Client: My target is a CoA-binding protein from Bacteroidota: MEKTTLVLGASPKPDRFAYKAVRSLQRRSIPVIAIGRKDYDLEGIKIRKGKPGDIGPVHTVTLFLNPKNQEEYYDYILSLEPARIIFNPGTWNPAFAEIASKQGIQIVNDCMLIMLNNGKF

My starting antibody Fv is: VH: EVQLQQSGPELVKPGASVKMSCKASGYIFTSDSMHWNKQSHGKSLEWIGYINPNTGEKGYNHKFKGKATLTVDKSSSTAYMDVRTLTSEDSAVYYCGRRRRLKEFYWGQGTTLTVSS VL: DVLMTQTPLSLPVSLGDQASISCRSSQTTLFKAFSWLLEWYLQKPGQSPKLLIYKVSNRFSGVPDRFSGSGSGTDFTLKISRVEAEDLGVYYCFQPGPSTNTFGGGTKLEIK

The predicted pose of the binder on its target:
């Protein structure tokens, strides 16, 4: 399966790590879906708001939301049945990680940009 | 077809240890978590713990920490549970169960453990 | 940890009756965010438990529509609209949680 990656907490702002994550995935031809606070579709960056039901299979969910803001997405994320969830710095959520791990989802507590640069993604 | 084949019945003395097995087939062993549950005769089920065969991540019900140890052998697609320092309270049927995401949960046939003097 | 209390412990019915089984959790603050993961299982004699309902109200594949789940927070209910002979056995609720997972004490559905 392609490592189609959902960037949850995406930002159109170039100084944000979530923006850099979307760009890094695009440069590597990894299919990316970006969900953030509002719709955005400029200069090769497309971000959808809410919880769209038509995004197809997702292999990896990579989180750029703090634990409090993750709570509204628990059902959405688990219902996507991803193979992997990556908790980027500042997003670690031990309670959610344990729930997901008990369902067979791989839990990664690491920076995805570093993983991409080191060939460990 | 998913199959979880558990090892046969065990009759052991108090103070001993036992290692039960759960051999999986019909799915990708490393893609799903493996859970273990205890059912004492005439009593409800108790969750013991889980192990993720891909990452080695595991967690235990606090009642079973130090009592049960979960391991896997990826090459044989087999999960194991070691139960140590056996007492009569450990007599039960023990189930392994494959958990895939929210809605796929398949149980083995159970292993009966009898701890008797 | 979460304690799951099922009532009744035994539920005698006639075939064709409606049956209702309750599950109540002692739910702590940490578990509150995950109460929506509540599951229901049926165990027939000599068999392993089988999943009936996941996420409170979703029927697992192959489960007849006479089974329905409902509830929220700490209180959950399994209903069987018309009991059939194949429905007899022990029903368990099950609460996944961040530190442990907890089964209810069970409810035996049996013929009067």
């Amino acid at each position: 399966m392609e490592k189609t990656t959902l960037v949850l907490g995406a930002s159109p702002k170039p100084d944000r790590f979530a923006y850099k994550a979307v760009r890094s995935l695009q440069r590597r031809s990894i299919p990316v879906i970006a969900i953030g606070r509002k719709d955005y579709d400029l200069e090769g960056i497309k971000i959808r708001k809410g919880k769209p039901g038509d995004i197809g299979p997702v292999h990896t969910v990579t989180l750029f939301l703090n634990p409090k803001n993750q709570e509204e997405y628990y059902d959405y994320i688990l219902s996507l049945e991803p193979a992997r969830i990556i908790f980027n710095p500042g997003t670690w959520n031990p309670a959610f990680a344990e729930i997901a791990s008990k369902q067979g989802i791989q839990i990664v507590n690491d920076c995805m940009l570093i993983m991409l640069n080191n060939g460990k993604f | 077809e998913v199959q979880l084949q558990q090892s046969g019945p065990e009759l052991v003395k108090p103070g001993a240890s036992v290692k039960m097995s759960c051999k999986a087939s019909g799915y990708i062993f490393t893609s799903d978590s493996m859970h273990w549950n205890k059912q004492s005769h005439g009593k409800s089920l108790e969750w013991i713990g889980y192990i993720n065969p891909n990452t080695g991540e595991k967690g235990y019900n606090h009642k079973f920490k130090g009592k049960a140890t979960l391991t896997v052998d990826k090459s044989s697609s087999t999960a194991y549970m070691d139960v140590r320092t056996l007492t009569s309270e450990d007599s039960a049927v023990y189930y392994c169960g494959r958990r895939r995401r929210l809605k796929e949960f398949y149980w083995g046939q159970g292993t009966t453990l009898t701890v008797s003097s | 940890d979460v304690l799951m209390t099922q009532t009744p412990l035994s539920l005698p019915v006639s075939l064709g009756d409606q049956a209702s089984i309750s599950c109540r959790s002692s739910q702590t603050t940490l578990f509150k965010a995950f109460s929506w993961l509540l599951e229901w299982y049926l165990q027939k004699p000599g068999q392993s438990p089988k999943l009936l309902i996941y996420k409170v109200s979703n029927r697992f594949s192959g489960v007849p529509d006479r089974f329905s789940g409902s509830g929220s927070g700490t209180d959950f209910t399994l209903k069987i609209s018309r009991v059939e002979a194949e429905d007899l056995g022990v029903y368990y609720c099950f609460q996944p949680g961040p530190s442990t997972n907890t089964f209810g004490g069970g409810t035996k559905l049996e013929i009067k």

Where do they meet?

Consultant: The site spans the target's helical residues Y74 to S79 and A95 to Q103, plus adjoining loops and a strand. Target K102 sits between the antibody's chains, each numbered sequentially. All structures and outcomes here are computed, not measured.

Client: The first candidate is heavy-chain D32N/G59D/L102E with light-chain F34M. Heavy-chain D32 and G59 graze target G104 and E98 respectively, and L102 rests against target L78 and Q103. Light-chain F34 nestles among target Y74, A95, F96 and I99. How does binding compare with the start?

Consultant: It is predicted to bind far more weakly, with no reliable pose. Removing an aromatic ring from a hydrophobic patch and putting a charge beside target L78 are both plausible causes. The start remains the running best.

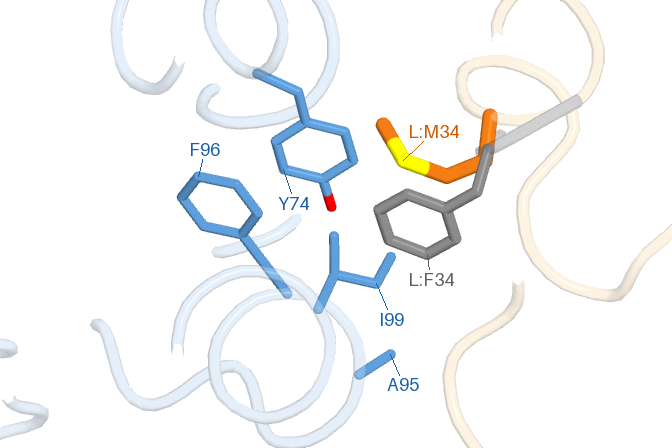
Light-chain F34M is shown with target Y74, A95, F96 and I99, with the old side chain gray, the new one orange and the target's residues blue. Here and below, any dashes link polar atoms that lie close in one sampled model; a bond that most other predictions lack is treated as absent in the text.

Client: Heavy-chain S31 only brushes target G104. Does S31D weaken binding, as my colleague thinks?

Consultant: No, predicted binding is stronger, and this becomes the running best. The aspartate also just brushes G104, so the contacts don't explain the gain.

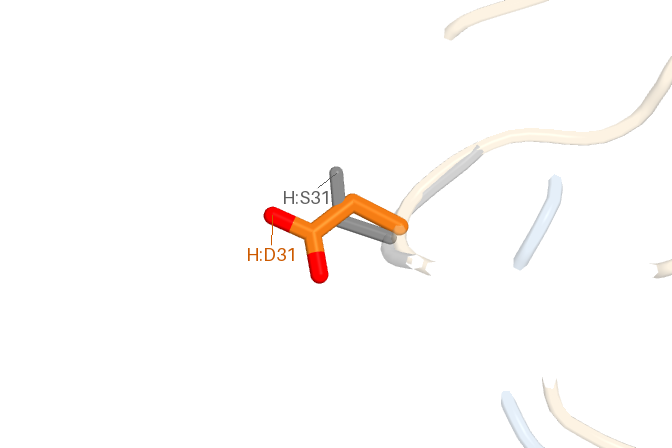
Heavy-chain S31D is shown, with no target residue close enough to draw.

Client: Take heavy-chain Y50N/R101Q with light-chain F34W/W36R. Heavy-chain Y50 lies against target E98, S101 and K102, while R101 hydrogen-bonds to the target backbone at P82 and Q103. Light-chain F34 occupies its hydrophobic patch, and W36 covers target Y74, D75 and L78. Is binding unchanged?

Consultant: No, computed binding falls sharply, and no dependable pose emerges. The shorter heavy-chain residues may fail to reach their partners, or the new tryptophan may crowd the patch.

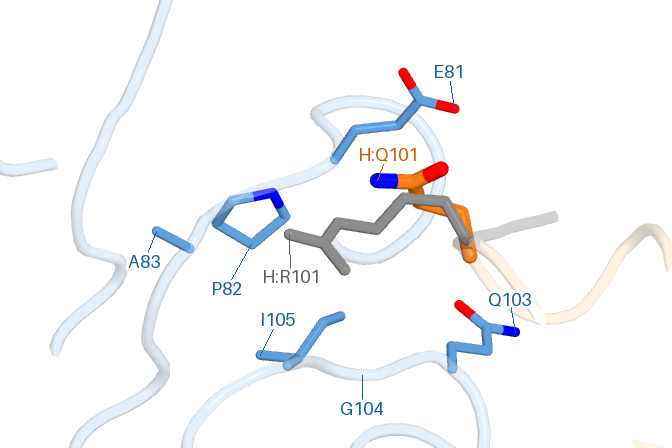
Heavy-chain R101Q is overlaid on the earlier pose, beside target E81 to A83 and Q103 to I105.

Client: What happens with heavy-chain D31S/N54G and light-chain F60D/G97L? Heavy-chain D31 and N54 skim target G104 and Q106 respectively. Light-chain F60 makes no lasting contact, and G97 hydrogen-bonds through its backbone to target K102.

Consultant: Binding is expected to go down. Light-chain L97 keeps the backbone bond and D60 stays clear of the target, while heavy-chain S31 still skims it and G54 loses touch. Contacts gained elsewhere don't compensate. Undoing the helpful aspartate probably contributes, and leucine may fit less easily than glycine.

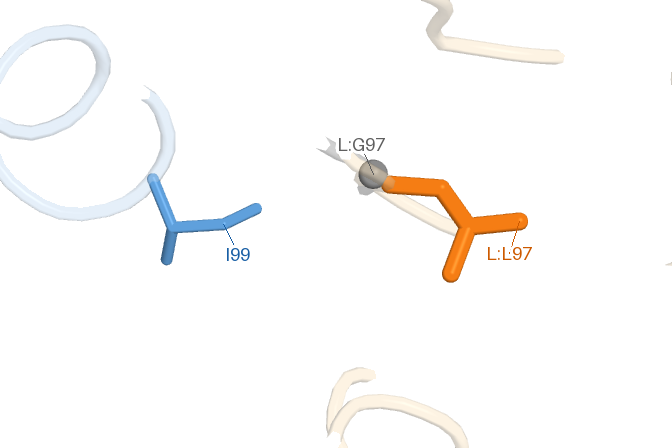
Light-chain G97L is shown with target I99.

Client: Characterise light-chain F34I/G97E, which replaces the ring among target Y74, A95, F96 and I99 and the glycine bonded to target K102.

Consultant: Greatly impaired binding is predicted, without a trustworthy pose. Branched isoleucine may not fill the space of a flat ring, and glutamate adds bulk and charge near a hydrophobic surface. Either could be responsible.

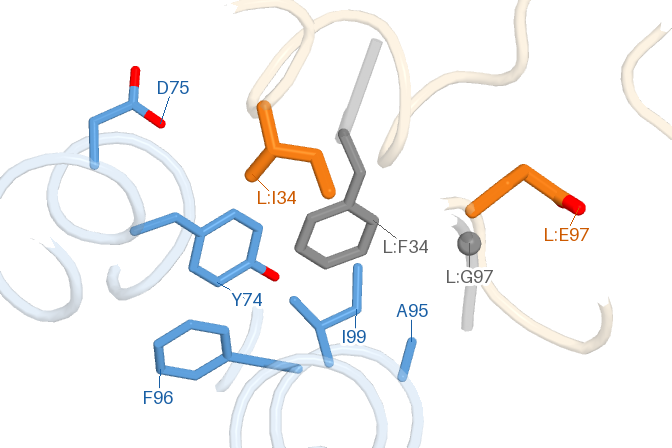
Light-chain F34I/G97E is shown with target Y74, D75, A95, F96 and I99.

Client: In heavy-chain D31S/D32W/S33G/L102I, the outgoing aspartates graze target G104, the serine hydrogen-bonds to the backbone of target K102, and the leucine touches target L78 and S79. Describe its binding against the running best.

Consultant: It binds much more weakly in the prediction, and its placement is uncertain. Beyond the loss of heavy-chain D31, a bulky tryptophan next to a flexible glycine could reshape CDR-H1.

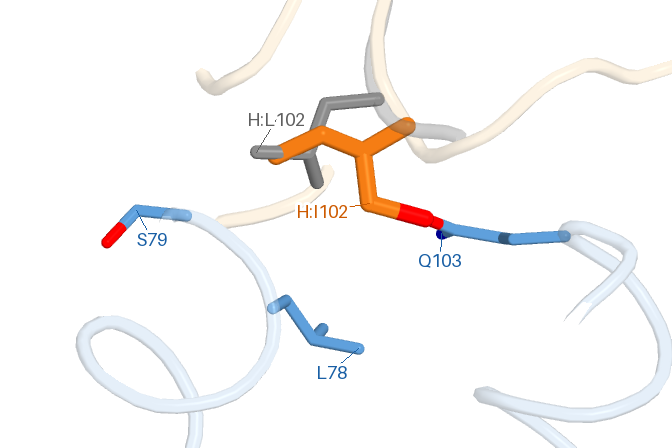
Heavy-chain L102I is shown with target L78, S79 and Q103.

Client: Next is heavy-chain H35F/N52Y/R100F/K103L. The histidine and asparagine hydrogen-bond to the target backbone at K102 and I105 respectively, while the arginine and lysine brush target Q103 and E81. My colleague expects poorer binding. Do you?

Consultant: Yes, it is predicted to be far poorer, with no settled pose. Phenylalanine cannot replace histidine's hydrogen bond, and tyrosine is probably too long to mimic asparagine, though no substitution is isolated here.

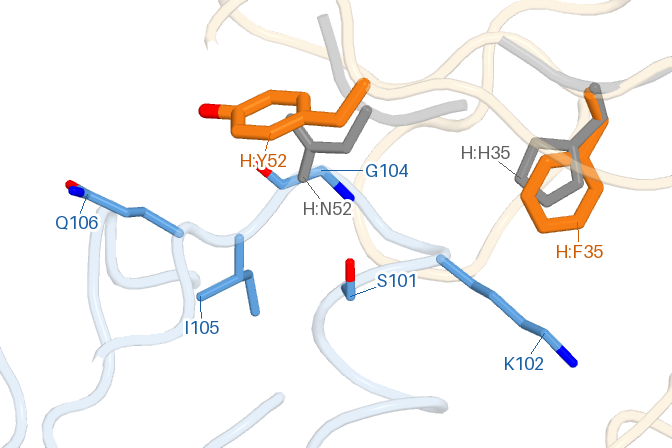
Heavy-chain N52Y/H35F is overlaid on the earlier pose, with target S101, K102, G104, I105 and Q106.

Client: Heavy-chain E57 scarcely reaches target S101, and light-chain N101 lies against target K102 and hydrogen-bonds to it. Does heavy-chain E57D with light-chain N101D leave binding unchanged?

Consultant: No, modelled binding goes up, and both join the running best. Light-chain D101 forms a salt bridge with target K102, which also gains a bond from the backbone of light-chain S99. Heavy-chain D57 remains marginal. The likelier contributor is therefore light-chain D101, which keeps asparagine's shape while complementing the lysine's positive charge.

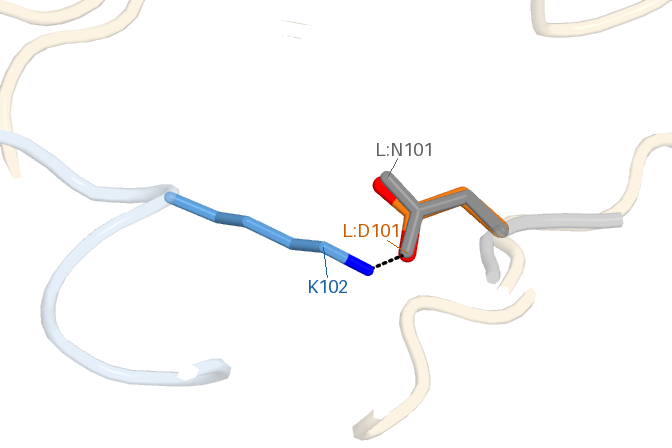
Light-chain N101D is shown with target K102.

Client: What happens with heavy-chain R100H/R101M? The first arginine grazes target Q103. The second leans on target E81 and I105 and hydrogen-bonds to the target backbone at P82, Q103 and G104.

Consultant: Binding is predicted to drop. Heavy-chain H100 makes no stable contact, and M101 retains the packing but loses the hydrogen bonds. That suggests this stretch of target backbone needs arginine's hydrogen-bond donors as well as its length.

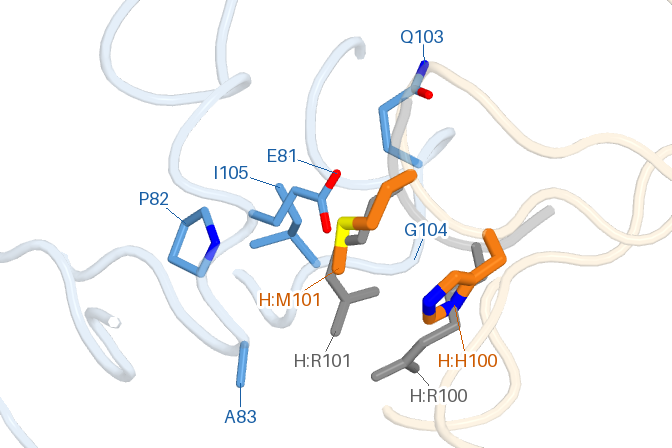
Heavy-chain R100H/R101M is shown with target E81 to A83 and Q103 to I105.

Client: Light-chain A33 touches target Y74, while light-chain K55 makes a salt bridge with target D75 and a hydrogen bond with target S79. Characterise A33S/K55R.

Consultant: Impaired binding is the prediction. Both new residues keep those interactions, and the heavy chain even gains some, so the contacts offer no clear reason. Serine may suit the aromatic surface less well, or arginine may fit awkwardly.

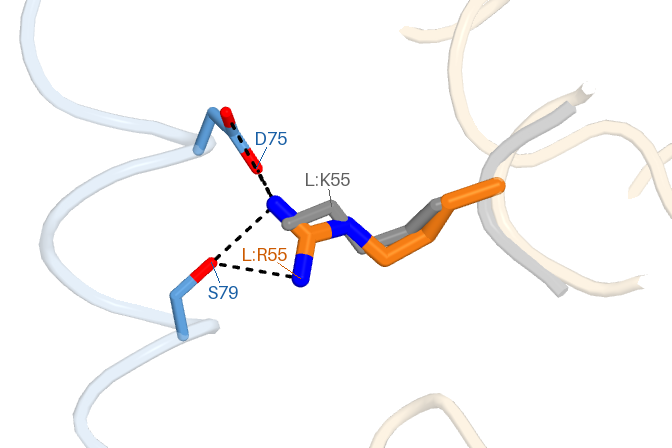
Light-chain K55R is shown with target D75 and S79.

Client: Heavy-chain H35 sits against target K102 and bonds to its backbone, while light-chain L30 just reaches target A95. How does heavy-chain H35F with light-chain L30Y compare with the running best?

Consultant: It is computed to bind more weakly. Light-chain Y30 settles against target A95, but heavy-chain F35 loses contact, and heavy-chain S33 and R101 lose bonds to target K102 and P82 respectively. I infer that histidine helps organise this polar network.

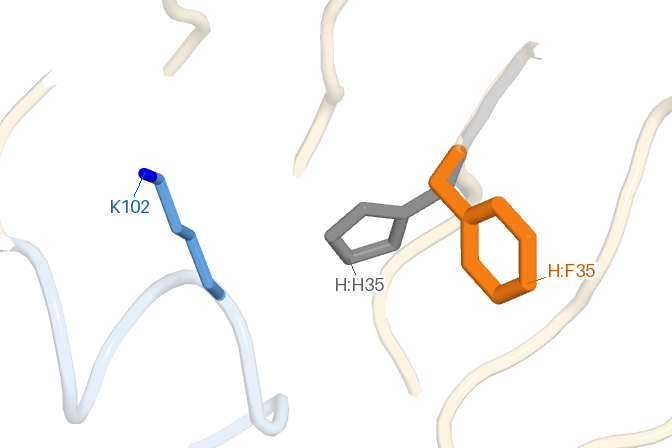
Heavy-chain H35F is shown with target K102.

Client: Light-chain G97 and D101 hold target K102 by a backbone bond and a salt bridge respectively. Is G97R/D101N a weaker binder, as my colleague believes?

Consultant: Yes, predicted binding is far weaker. The backbone bond survives, but the salt bridge reverts to a hydrogen bond, and several heavy-chain contacts rearrange. Removing a negative charge and adding a positive one probably makes the pocket less hospitable to lysine.

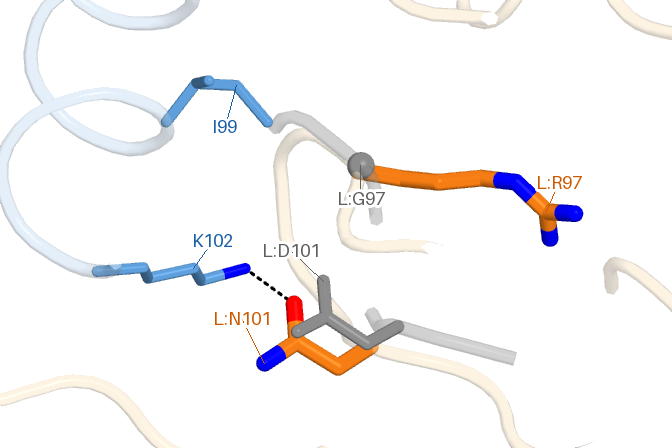
Light-chain G97R/D101N is shown with target I99 and K102.

Client: Consider heavy-chain G59R with light-chain F34L/W36L/S99T. Heavy-chain G59 skims target E98. Light-chain F34 fills its hydrophobic patch, W36 covers target Y74, D75 and L78, and the S99 backbone bonds to target K102. Does binding stay the same?

Consultant: No, modelled binding goes down, and the pose shifts. Heavy-chain R59 gains a salt bridge with target E98. Light-chain L34 now meets target L78, I99 and Q103, while light-chain L36 disengages and T99 loses the backbone bond. The lost packing around target Y74 and F96 may outweigh the new bridge.

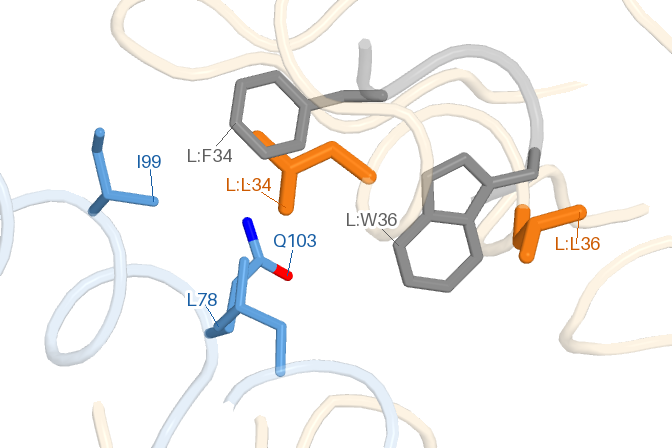
Light-chain F34L/W36L is shown with target L78, I99 and Q103, with the old binder overlaid on the new pose.

Client: What happens with heavy-chain S33A and light-chain A33P/W36N/S99G? Heavy-chain S33 touches target K102 and bonds to its backbone. Light-chain A33 meets target Y74, W36 covers target Y74, D75 and L78, and the S99 backbone bonds to target K102.

Consultant: Binding is expected to go up, making this the running best. The backbone of light-chain G99 bonds to both target E98 and K102, and light-chain P33 keeps the contact with target Y74. Heavy-chain A33 keeps its packing without the hydrogen bond, and light-chain N36 only grazes target D75. Glycine may let CDR-L3 adjust while proline steadies CDR-L1, but the credit can't be divided.

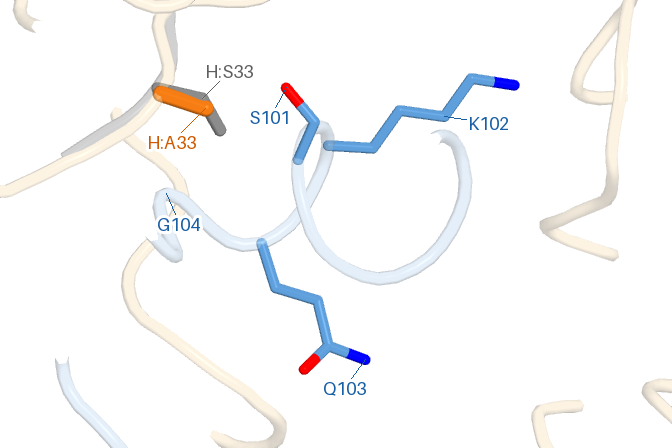
Heavy-chain S33A is shown with target S101, K102, Q103 and G104.

Client: Characterise heavy-chain N54D with light-chain L37M/G97T/T100S. Heavy-chain N54 brushes target Q106. Light-chain L37 rests on target L78 and I99, while light-chain G97 bonds to target K102 and T100 grazes it.

Consultant: Severely impaired binding is predicted. Light-chain M37 loses target I99, and although light-chain T97 keeps its bond to target K102, light-chain G99 does not. Light-chain S100 stays marginal, heavy-chain D54 loses touch, and heavy-chain N52 loses its bonds to the target backbone. Threonine may distort CDR-L3, and methionine may pack less snugly.

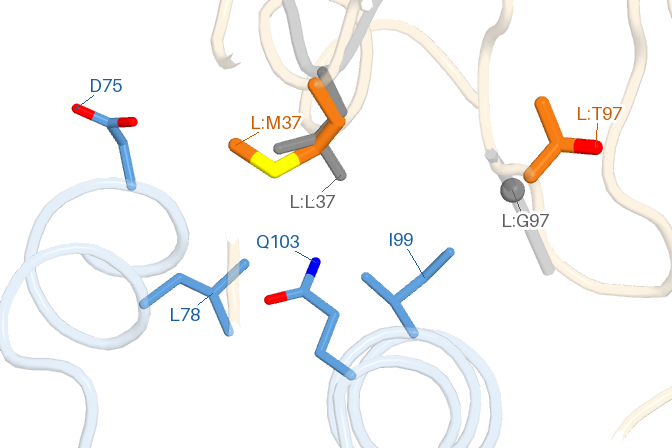
Light-chain L37M/G97T is shown with target D75, L78, I99 and Q103.

Client: Which design comes out best overall?

Consultant: The one carrying heavy-chain S31D/S33A/E57D and light-chain A33P/W36N/S99G/N101D. It is predicted to bind far better than the start, with a confidently modelled interface: VH: EVQLQQSGPELVKPGASVKMSCKASGYIFTDDAMHWNKQSHGKSLEWIGYINPNTGDKGYNHKFKGKATLTVDKSSSTAYMDVRTLTSEDSAVYYCGRRRRLKEFYWGQGTTLTVSS VL: DVLMTQTPLSLPVSLGDQASISCRSSQTTLFKPFSNLLEWYLQKPGQSPKLLIYKVSNRFSGVPDRFSGSGSGTDFTLKISRVEAEDLGVYYCFQPGPGTDTFGGGTKLEIK

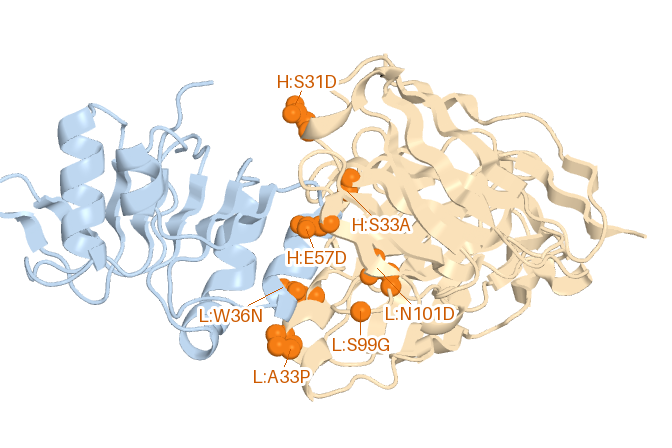
The final complex shows the target in pale blue and the binder in pale orange, with side chains that differ from the start as orange spheres.

Client: So what does this target want from a binder?

Consultant: The predictions favor enclosing target K102 with heavy-chain H35, W47 and Y50, the CDR-L3 backbone and a negative charge at light-chain 101. They favor phenylalanine at light-chain 34 and leucines at light-chain 37 and heavy-chain 102 against the hydrophobic helical surface. The exposed target backbone suits hydrogen-bonding side chains, namely heavy-chain H35, N52 and R101, while light-chain K55 pairs with target D75. Heavy-chain D31 helps for reasons the contacts don't reveal.

Light-chain W36 and the hydroxyl of heavy-chain S33 appear dispensable, at least in the final combination. The predictions argue against replacing light-chain F34, enlarging light-chain G97, or making heavy-chain H35 or R101 nonpolar, though each of those warnings rests on candidates with several substitutions.